The target is VapC from Bacteroidia, a ribonuclease of a family known from toxin–antitoxin systems. Its site is largely helical, with a hydrophobic patch bordered by charged side chains.

Target sequence: MAQGLIIVDSCVFIKAFRKDTQARNDLKNIEGRTAYSIITQLELLIGANTKTKKEAITEIFESYYGIPVNAEISKKAVQIMQTYISGQQVLSVPDCLIAATALVTGFPLLTYNTKDFNFIRGLQLFNQKDNKKK

Starting binder, an 80-residue minibinder: QSSRRASSREAEELLEELLEELLEFMREARRSKSGDRSDVIEAFFDFLDFMDDGSPDGDSARQFLRKLRRFLRERRARRS

Co-folded model of the target and the binder:
């Protein structure tokens, strides 16, 4: 596919789980293109307090394209943190790894927290309004 | 007290049963070319939301199970 995959941030999945209409529509509109960083899966598993919830989360993410943290993404994450260190409270370690994943893959990032990412040079943020043709 | 513990065990067993039914529905949806996949994903989201509202008891788990089975029955009938 010429457009490729879209990396979906943790906040989008969290809102979709909680019946947020926008988040559920956004995921429906990109059906077949949904990717995620393994960091996002880990963040959601930390929030699951039962074995049954953990299993359900695992099965949902098996329906999407999981992007592991490889050596290239690891090196990129270090470079991002070194470049933007002067605002440490605005770039968490999970967000840094998610940004690195987007930069290394070239896939755009769907997030509702654009201020946490928009300062990172070369990072493409996905625009949901342009996706309404579906 | 023991009644609450038995109800909590029953709720856990029902939730595991629900998860197995959702997994089977997901397998069916993956084999189908219909538009039913969004319904399966929404059912999983609804399951996670139900789990997040606290520790479900047996009554609330049975009510959710009945609602989910009705939903799945309707979707399977449309695919036939």
């Amino acid at each position: 596919m010429a457009q490729g995959l879209i990396i979906v941030d943790s906040c989008v999945f969290i809102k979709a789980f909680r019946k947020d209409t926008q988040a559920r529509n956004d995921l429906k509109n990109i059906e077949g293109r949904t990717a995620y960083s393994i960091i996002t899966q880990l963040e959601l598993l930390i929030g699951a307090n039962t074995k049954t919830k953990k299993e359900a989360i695992t099965e949902i993410f098996e329906s999407y394209y999981g992007i592991p943290v490889n050596a290239e993404i690891s090196k990129k994450a270090v470079q991002i943190m070194q470049t933007y260190i002067s605002g440490q409270q605005v770039l968490s370690v999970p967000d840094c790894l998610i940004a690195a994943t987007a930069l290394v893959t070239g896939f755009p990032l769907l997030t509702y927290n654009t201020k946490d990412f928009n300062f990172i040079r070369g990072l493409q943020l996905f625009n949901q309004k342009d996706n309404k043709k579906k | 007290q023991s009644s609450r513990r038995a109800s909590s065990r029953e709720a856990e067993e029902l939730l595991e049963e629900l998860l197995e039914e959702l997994l089977e529905f997901m397998r069916e949806a993956r084999r189908s070319k219909s538009g039913d996949r969004s319904d399966v994903i929404e059912a999983f989201f609804d399951f996670l939301d139900f789990m997040d509202d606290g520790s479900p008891d047996g009554d609330s788990a049975r009510q959710f199970l009945r609602k989910l089975r009705r939903f799945l029955r309707e979707r399977r009938a449309r695919r036939s």

The target's patch comprises Ala16, Phe17, Leu27, Ala56, Ile57 and Ile60, with Arg18, Lys19, Arg24 and Lys53 along one rim and Glu55 and Glu59 along another. The binder covers it with its second helix, supported by its first. All structures and outcomes here are computed, not measured, with each effect judged by comparing predicted interfaces. Changes always refer to the binder, and the starting design is the first running best.

## Step 1: Positions 26, 48 and 49

The changes are Met26→Asn/Leu48→Glu/Asp49→His. Met26 grazes the target's Ser63, Leu48 sits among its Phe17, Lys53, Ala56, Ile57 and Ile60, and Asp49 forms salt bridges with its Arg18 and Lys19. In their presence, predicted binding appears diminished. No reliable placement emerges, plausibly because burying a carboxylate at 48 is costly.

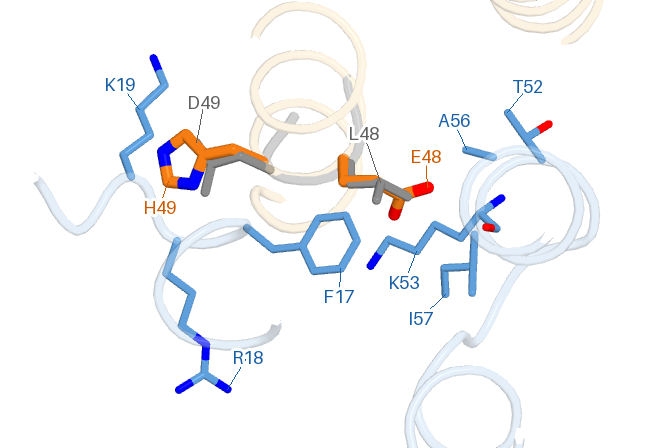
Leu48→Glu and Asp49→His near the target's Phe17, Arg18 and Lys19, with old side chains gray, new ones orange and target residues blue. In every panel, a dashed line is a polar contact in that particular model; the discussion ignores those that don't recur across predictions.

## Step 2: Positions 23, 26, 41 and 45

Next comes Leu23→Glu/Met26→Tyr/Ile41→Val/Phe45→Met. Leu23 rests against the target's Glu59, Met26 near its Ser63 and Ile41 against its Tyr64, while Phe45 spans its Ala16, Phe17, Arg24, Leu27 and Ile60. The predicted call: worse. The binder's position becomes uncertain. Repulsion between the new Glu23 and the target's acidic rim is one possible cause.

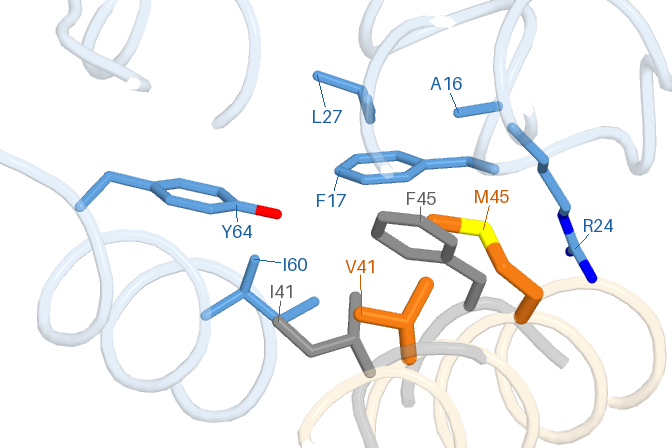
Phe45→Met and Ile41→Val, laid onto the earlier pose, by the target's Phe17, Ile60 and Tyr64.

## Step 3: Positions 41, 45 and 53

Ile41→Val/Phe45→Tyr/Asp53→Asn alters the contact with the target's Tyr64, the ring in its hydrophobic patch and a salt bridge to its Arg18. Relative to the running best, the set is predicted to disfavor complex formation. With no dependable structure, a buried hydroxyl, a shorter side chain and a lost charge all remain suspects.

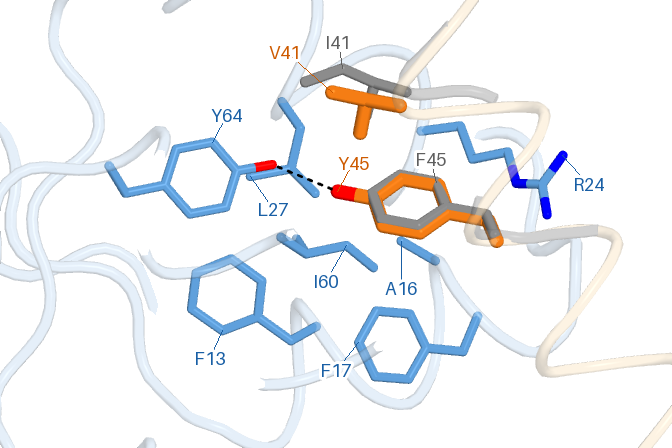
Phe45→Tyr and Ile41→Val beside the target's Phe17, Leu27 and Tyr64.

## Step 4: Positions 23 and 38

In Leu23→Lys/Ser38→Ala, the old leucine lies against the target's Glu59 and the serine brushes its Glu31. With these changes, predicted binding appears greatly enhanced, and this becomes the running best.

Lys23 keeps the Glu59 contact and adds a salt bridge to the target's Glu55. Ala38 stays peripheral, and the binder's Met26 settles against the target's Ser63. Charge pairing is the likeliest explanation, although the lysine is not tested alone.

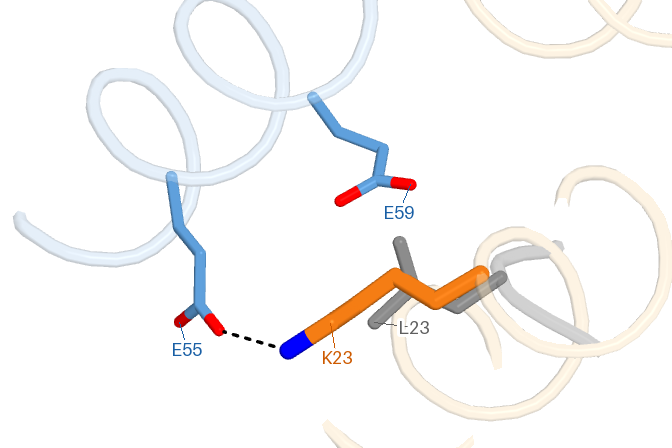
Leu23→Lys beside the target's Glu55 and Glu59.

## Step 5: Positions 20, 26, 45 and 51

The changes are Glu20→Met/Met26→Leu/Phe45→His/Met51→Glu. Glu20 sits near the target's like-charged Glu55, Met26 meets its Ser63, Phe45 covers its patch, and Met51 lies along its Thr52 and Lys53. The computed call: far worse. The complex is poorly defined. Polar groups at 45 and 51 may cost more than relieving the repulsion gains.

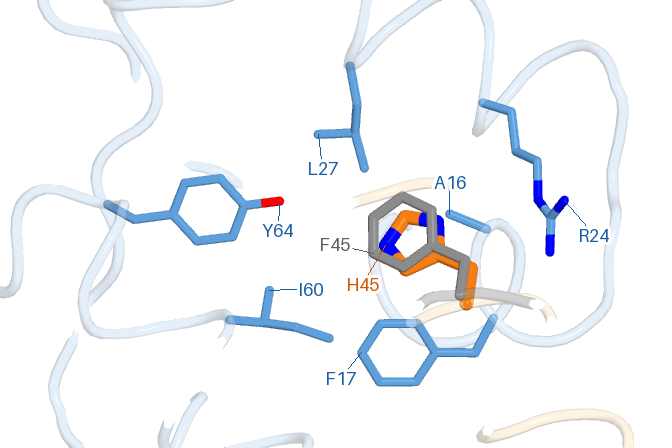
Phe45→His among the target's Ala16, Phe17, Leu27 and Ile60.

## Step 6: Positions 36, 48, 49 and 51

This step makes Asp36→Ala/Leu48→Val/Asp49→Phe/Met51→Leu. Asp36 has no lasting partner. Leu48 touches the target's Phe17, Lys53, Ala56 and Ile57, Asp49 its Arg18 and Lys19, and Met51 its Thr52 and Lys53. Against the running best, the set is predicted to favor complex formation, and it is carried forward.

Val48 retains only Phe17, while Phe49 lies across Phe17, Arg18 and Lys19. Leu51 keeps methionine's partners, and Ala36 remains free. Extra nonpolar cover may help, but no single change can be credited.

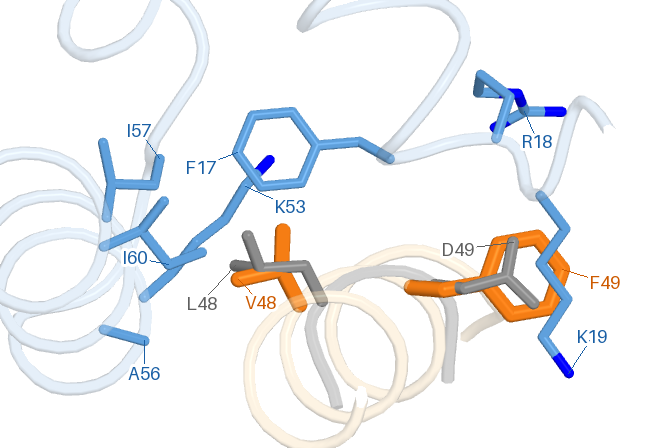
Leu48→Val and Asp49→Phe by the target's Phe17, Arg18 and Lys19.

## Step 7: Positions 15, 38, 49 and 51

In Leu15→Ile/Ala38→Arg/Phe49→Tyr/Leu51→Asn, the first two residues skim the target's Thr52 and Glu31, respectively. Phe49 covers its Phe17, Arg18 and Lys19, and Leu51 its Thr52 and Lys53. With these changes, predicted binding appears sharply diminished. No convincing arrangement is found. Asparagine may be a poor substitute for leucine's nonpolar contact.

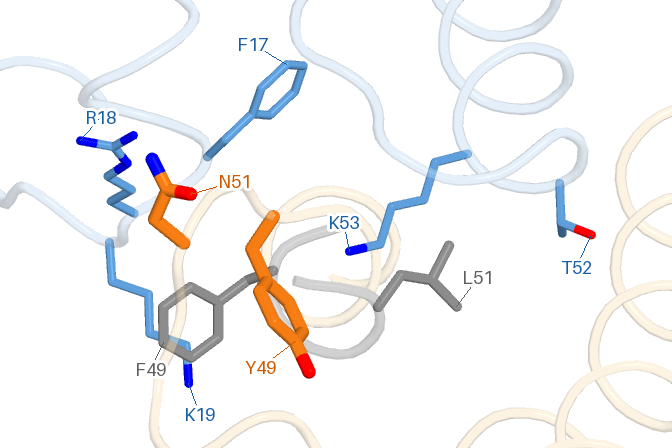
Phe49→Tyr and Leu51→Asn near the target's Arg18, Lys19, Thr52 and Lys53.

## Step 8: Positions 44, 49 and 80

The changes are Phe44→Leu/Phe49→Asp/Ser80→Gln. Phe44 contacts the target's Ala56, Glu59 and Ile60, Phe49 its Phe17, Arg18 and Lys19, and Ser80 nothing consistently. The predicted call: no real difference, so the running best stands.

Leu44 gives up Ala56 and Asp49 gives up Arg18, but the binder's Val48 now reaches the target's Ala56 and Ile57. Neither ring seems essential, though gains and losses could be cancelling.

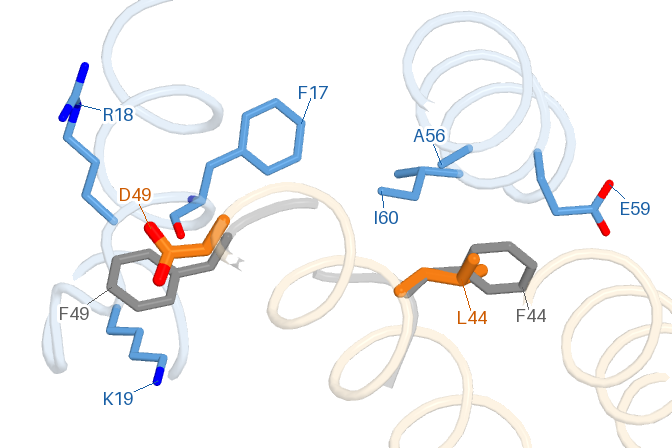
Phe44→Leu and Phe49→Asp with the target's Phe17, Lys19, Glu59 and Ile60.

## Step 9: Positions 15 and 48

Leu15→Thr/Val48→Glu replaces a glancing contact with the target's Thr52 and a firm one with its Phe17. Relative to the running best, the pair is predicted to strongly disfavor complex formation. The binder has no settled position. As in step 1, a charge facing the hydrophobic patch is the probable problem.

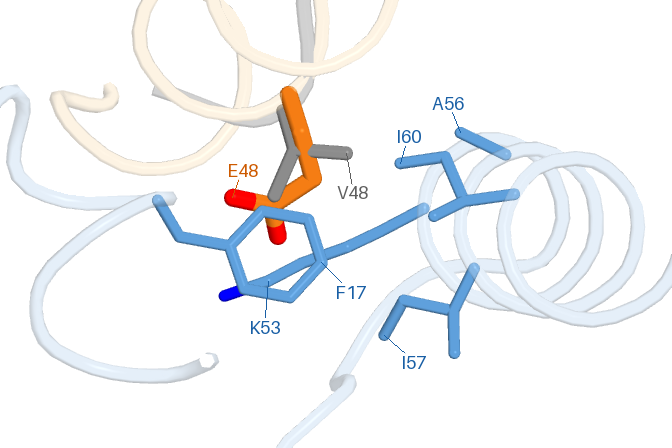
Val48→Glu facing the target's Phe17, Ala56 and Ile57.

## Step 10: Positions 35, 44, 45 and 51

Here the changes are Gly35→Trp/Phe44→Tyr/Phe45→Trp/Leu51→Phe. Gly35 skims the target's Glu31, both phenylalanines cover its patch, and Leu51 meets its Thr52 and Lys53. In their presence, predicted binding appears much diminished.

The binder shifts. Trp45 hydrogen-bonds to the backbone of the target's Phe17 but leaves its Ala16, Arg24 and Leu27, and Phe51 only grazes its Thr52. The binder's Leu19 loses its hold on the target's Thr52, Glu55 and Ala56. The added bulk probably prevents the original fit.

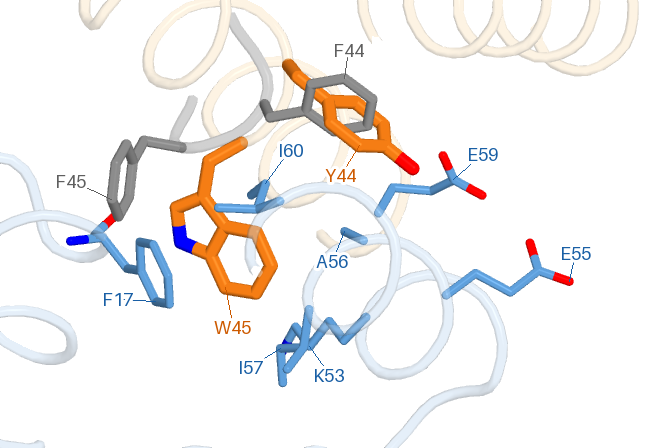
Phe45→Trp and Phe44→Tyr against the target's Phe17, Ala56, Glu59 and Ile60.

## Step 11: Positions 19 and 41

In Leu19→Tyr/Ile41→Trp, the leucine nestles against the target's Thr52, Glu55 and Ala56, and the isoleucine against its Ser63 and Tyr64. The computed call: far worse. No trustworthy complex results, suggesting that at least one spot lacks room for a large ring.

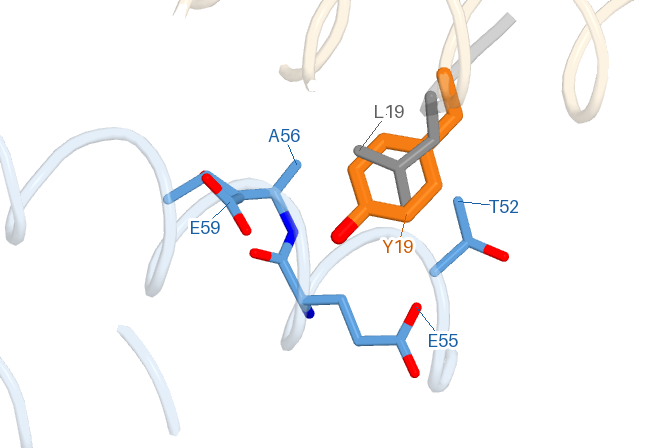
Leu19→Tyr by the target's Thr52, Glu55 and Ala56.

## Step 12: Positions 44, 45 and 47

The changes are Phe44→Leu/Phe45→Met/Phe47→Leu. Phe44 touches the target's Ala56, Glu59 and Ile60, Phe45 its Ala16, Phe17, Arg24, Leu27 and Ile60, and Phe47 its Thr52 and Ala56. Compared with the running best, the set is predicted to favor complex formation, and it takes over.

Leu44 keeps the same partners, Met45 holds Ala16, Phe17 and Ile60, and Leu47 makes only light contact. The binder's Val48 gains the target's Ala56 and Ile57, and its Glu42 pairs with the target's Arg24. Slimmer side chains may let the helix seat better. Met45 also featured in step 2, so that loss likely arose from its companions or context.

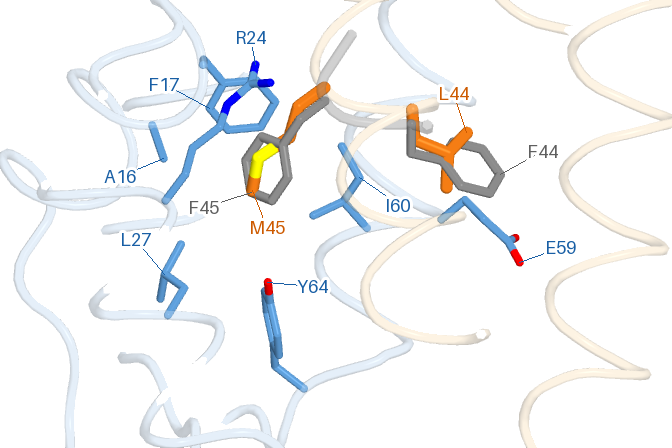
Phe45→Met and Phe44→Leu over the target's Ala16, Phe17, Glu59 and Ile60.

## Step 13: Positions 34 and 72

Ser34→Val/Leu72→Val alters a loop residue and one in the third helix, neither in steady contact with the target. With this pair, predicted binding appears greatly diminished. Val34 reaches the target's Glu31, but the binder's Arg37 loses its hydrogen bond to the backbone of the target's Ser63. A disturbed loop or binder core could be responsible.

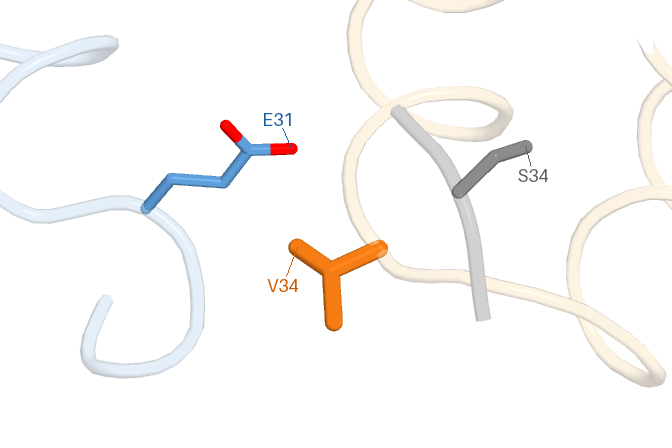
Ser34→Val near the target's Glu31, with the old binder laid onto the new pose.

## Step 14: Positions 6 and 56

Ala6→Arg/Pro56→Leu involves a first-helix residue and a loop residue, both without a regular target partner. The predicted call: worse. The new side chains find no partners either, so contacts do not explain the result.

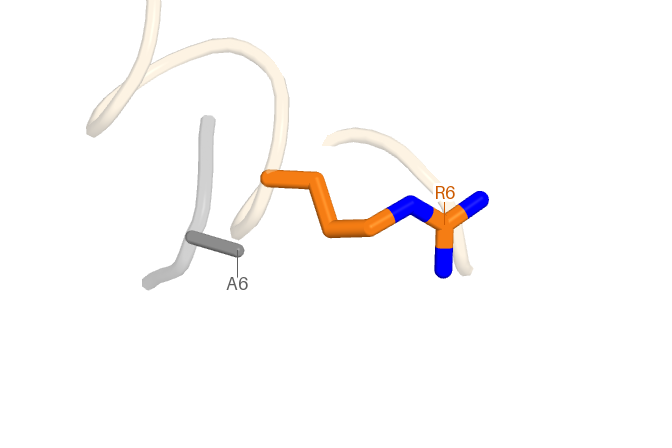
Ala6→Arg, with no target residue close enough to draw.

## Step 15: Positions 12, 34 and 41

In Glu12→Gln/Ser34→Val/Ile41→Thr, only the isoleucine has steady partners, the target's Ser63 and Tyr64. Relative to the running best, the set is predicted to strongly disfavor complex formation. Thr41 merely brushes those residues and Ile60, and the binder's Glu42 loses its salt bridge to the target's Arg24. Looser packing and an altered loop may both contribute.

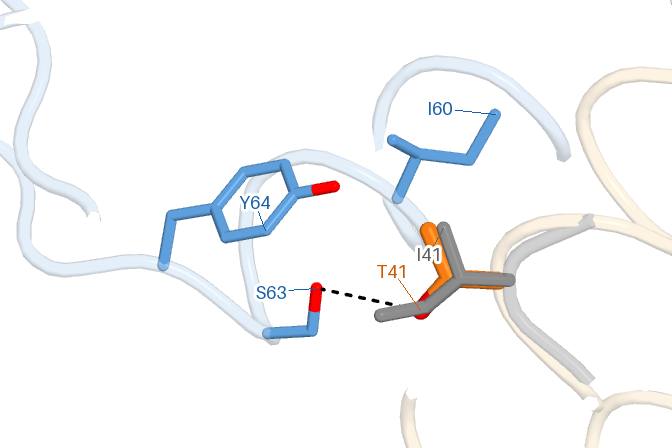
Ile41→Thr beside the target's Ile60, Ser63 and Tyr64.

## Step 16: Positions 1, 11 and 34

Gln1→Ser/Ala11→Thr/Ser34→Val replaces residues with no lasting target contact. In their presence, predicted binding appears sharply diminished. The new residues stay free, yet the binder's Arg37 and Glu42 lose their polar links to the target's Ser63 and Arg24. Val34 is shared with steps 13 and 15, suggesting that it misshapes the loop leading into the second helix.

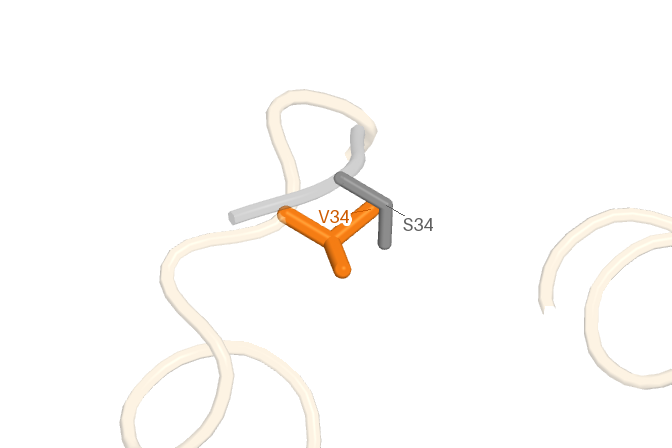
Ser34→Val, with the old binder laid onto the new pose and no target residue close enough to draw.

## Step 17: Positions 35 and 41

In Gly35→Pro/Ile41→Thr, the glycine has no steady partner and the isoleucine rests on the target's Ser63 and Tyr64. The computed call: worse. Thr41 hydrogen-bonds to Ser63 but gives up Tyr64, while Pro35 skims the target's Glu31. The bond may not repay the lost packing, or proline may constrain the loop.

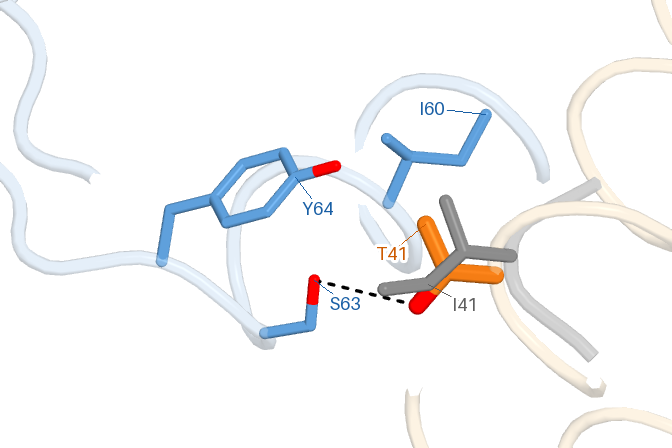
Ile41→Thr near the target's Ser63 and Tyr64.

## Step 18: Positions 15, 19, 47 and 51

The changes are Leu15→Ala/Leu19→Phe/Leu47→Met/Leu51→Glu. All these leucines surround the target's Thr52, with 15 and 47 touching lightly, 19 also meeting its Glu55 and Ala56, and 51 its Lys53. Against the running best, the set is predicted to strongly disfavor complex formation. The placement is unreliable. A ring at 19 and a charge at 51 echo steps 11 and 5, and either could disrupt this cluster.

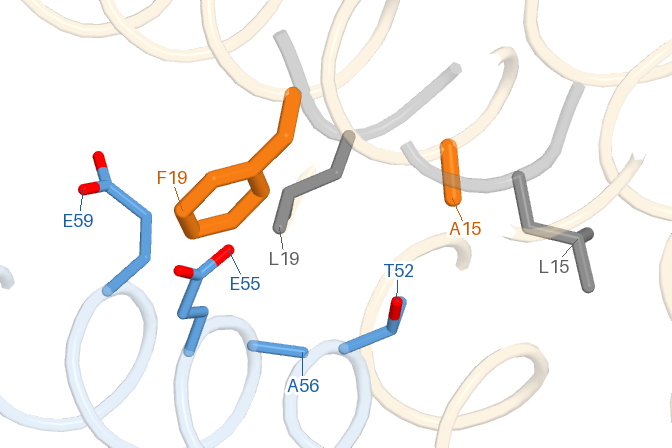
Leu19→Phe and Leu15→Ala by the target's Thr52, Glu55 and Ala56.

## Step 19: Positions 16, 37, 45 and 46

In Glu16→Leu/Arg37→Asn/Met45→Trp/Asp46→Gln, Glu16 grazes the target's Thr52 and Arg37 hydrogen-bonds to its Ser63 backbone. Met45 sits in its patch, and Asp46 pairs with its Arg24. With these changes, predicted binding appears much diminished.

Leu16 meets Thr52 more firmly and Trp45 adds the target's Leu27, but Asn37 lets go and Gln46 forms no salt bridge. The lost polar links, perhaps with crowding from tryptophan, seem to outweigh the gains.

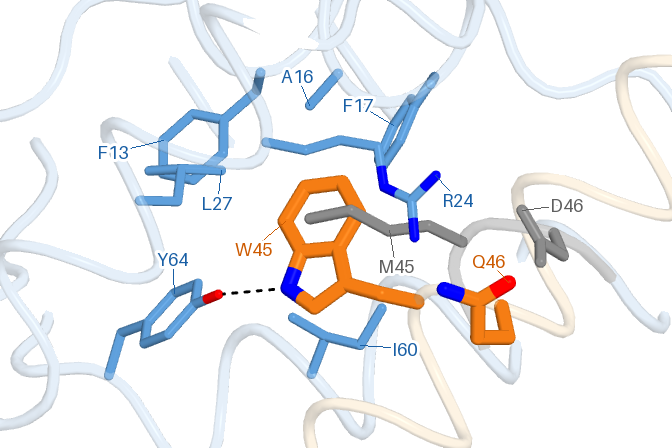
Met45→Trp and Asp46→Gln near the target's Phe17, Arg24 and Leu27.

## What this target wants

The best design comes from step 12 and combines the changes of steps 4, 6 and 12. Its interface is modelled with confidence, and its predicted binding is far better than the start's.

Final binder: QSSRRASSREAEELLEELLEELKEFMREARRSKSGARADVIEALMDLVFFLDDGSPDGDSARQFLRKLRRFLRERRARRS

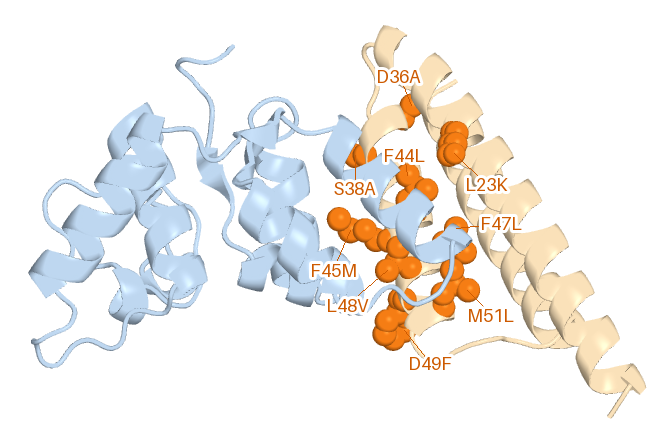
The final complex, with the target pale blue, the binder pale orange and side chains that differ from the start as orange spheres.

The predictions favor moderately sized nonpolar side chains at the binder's Leu44, Met45 and Val48, over the patch around the target's Phe17, Ala56 and Ile60. The binder's Leu19 and Leu51 flank the target's Thr52, and its Ile41 covers the target's Ser63 and Tyr64. Position 49 appears to accept phenylalanine or aspartate.

At the rim, they favor complementary polar groups: the binder's Lys23 for the target's Glu55, Glu42 and Asp46 for its Arg24, Asp52 for its Lys53, and Arg37 for its Ser63 backbone.

They disfavor designs with glutamate at binder position 48, polar residues at 51, rings at 19, tryptophan or polar rings at 45, replacements for Ile41, or valine at loop position 34. Every change was tested alongside others, so these preferences are inferences, best supported where the same pattern recurs.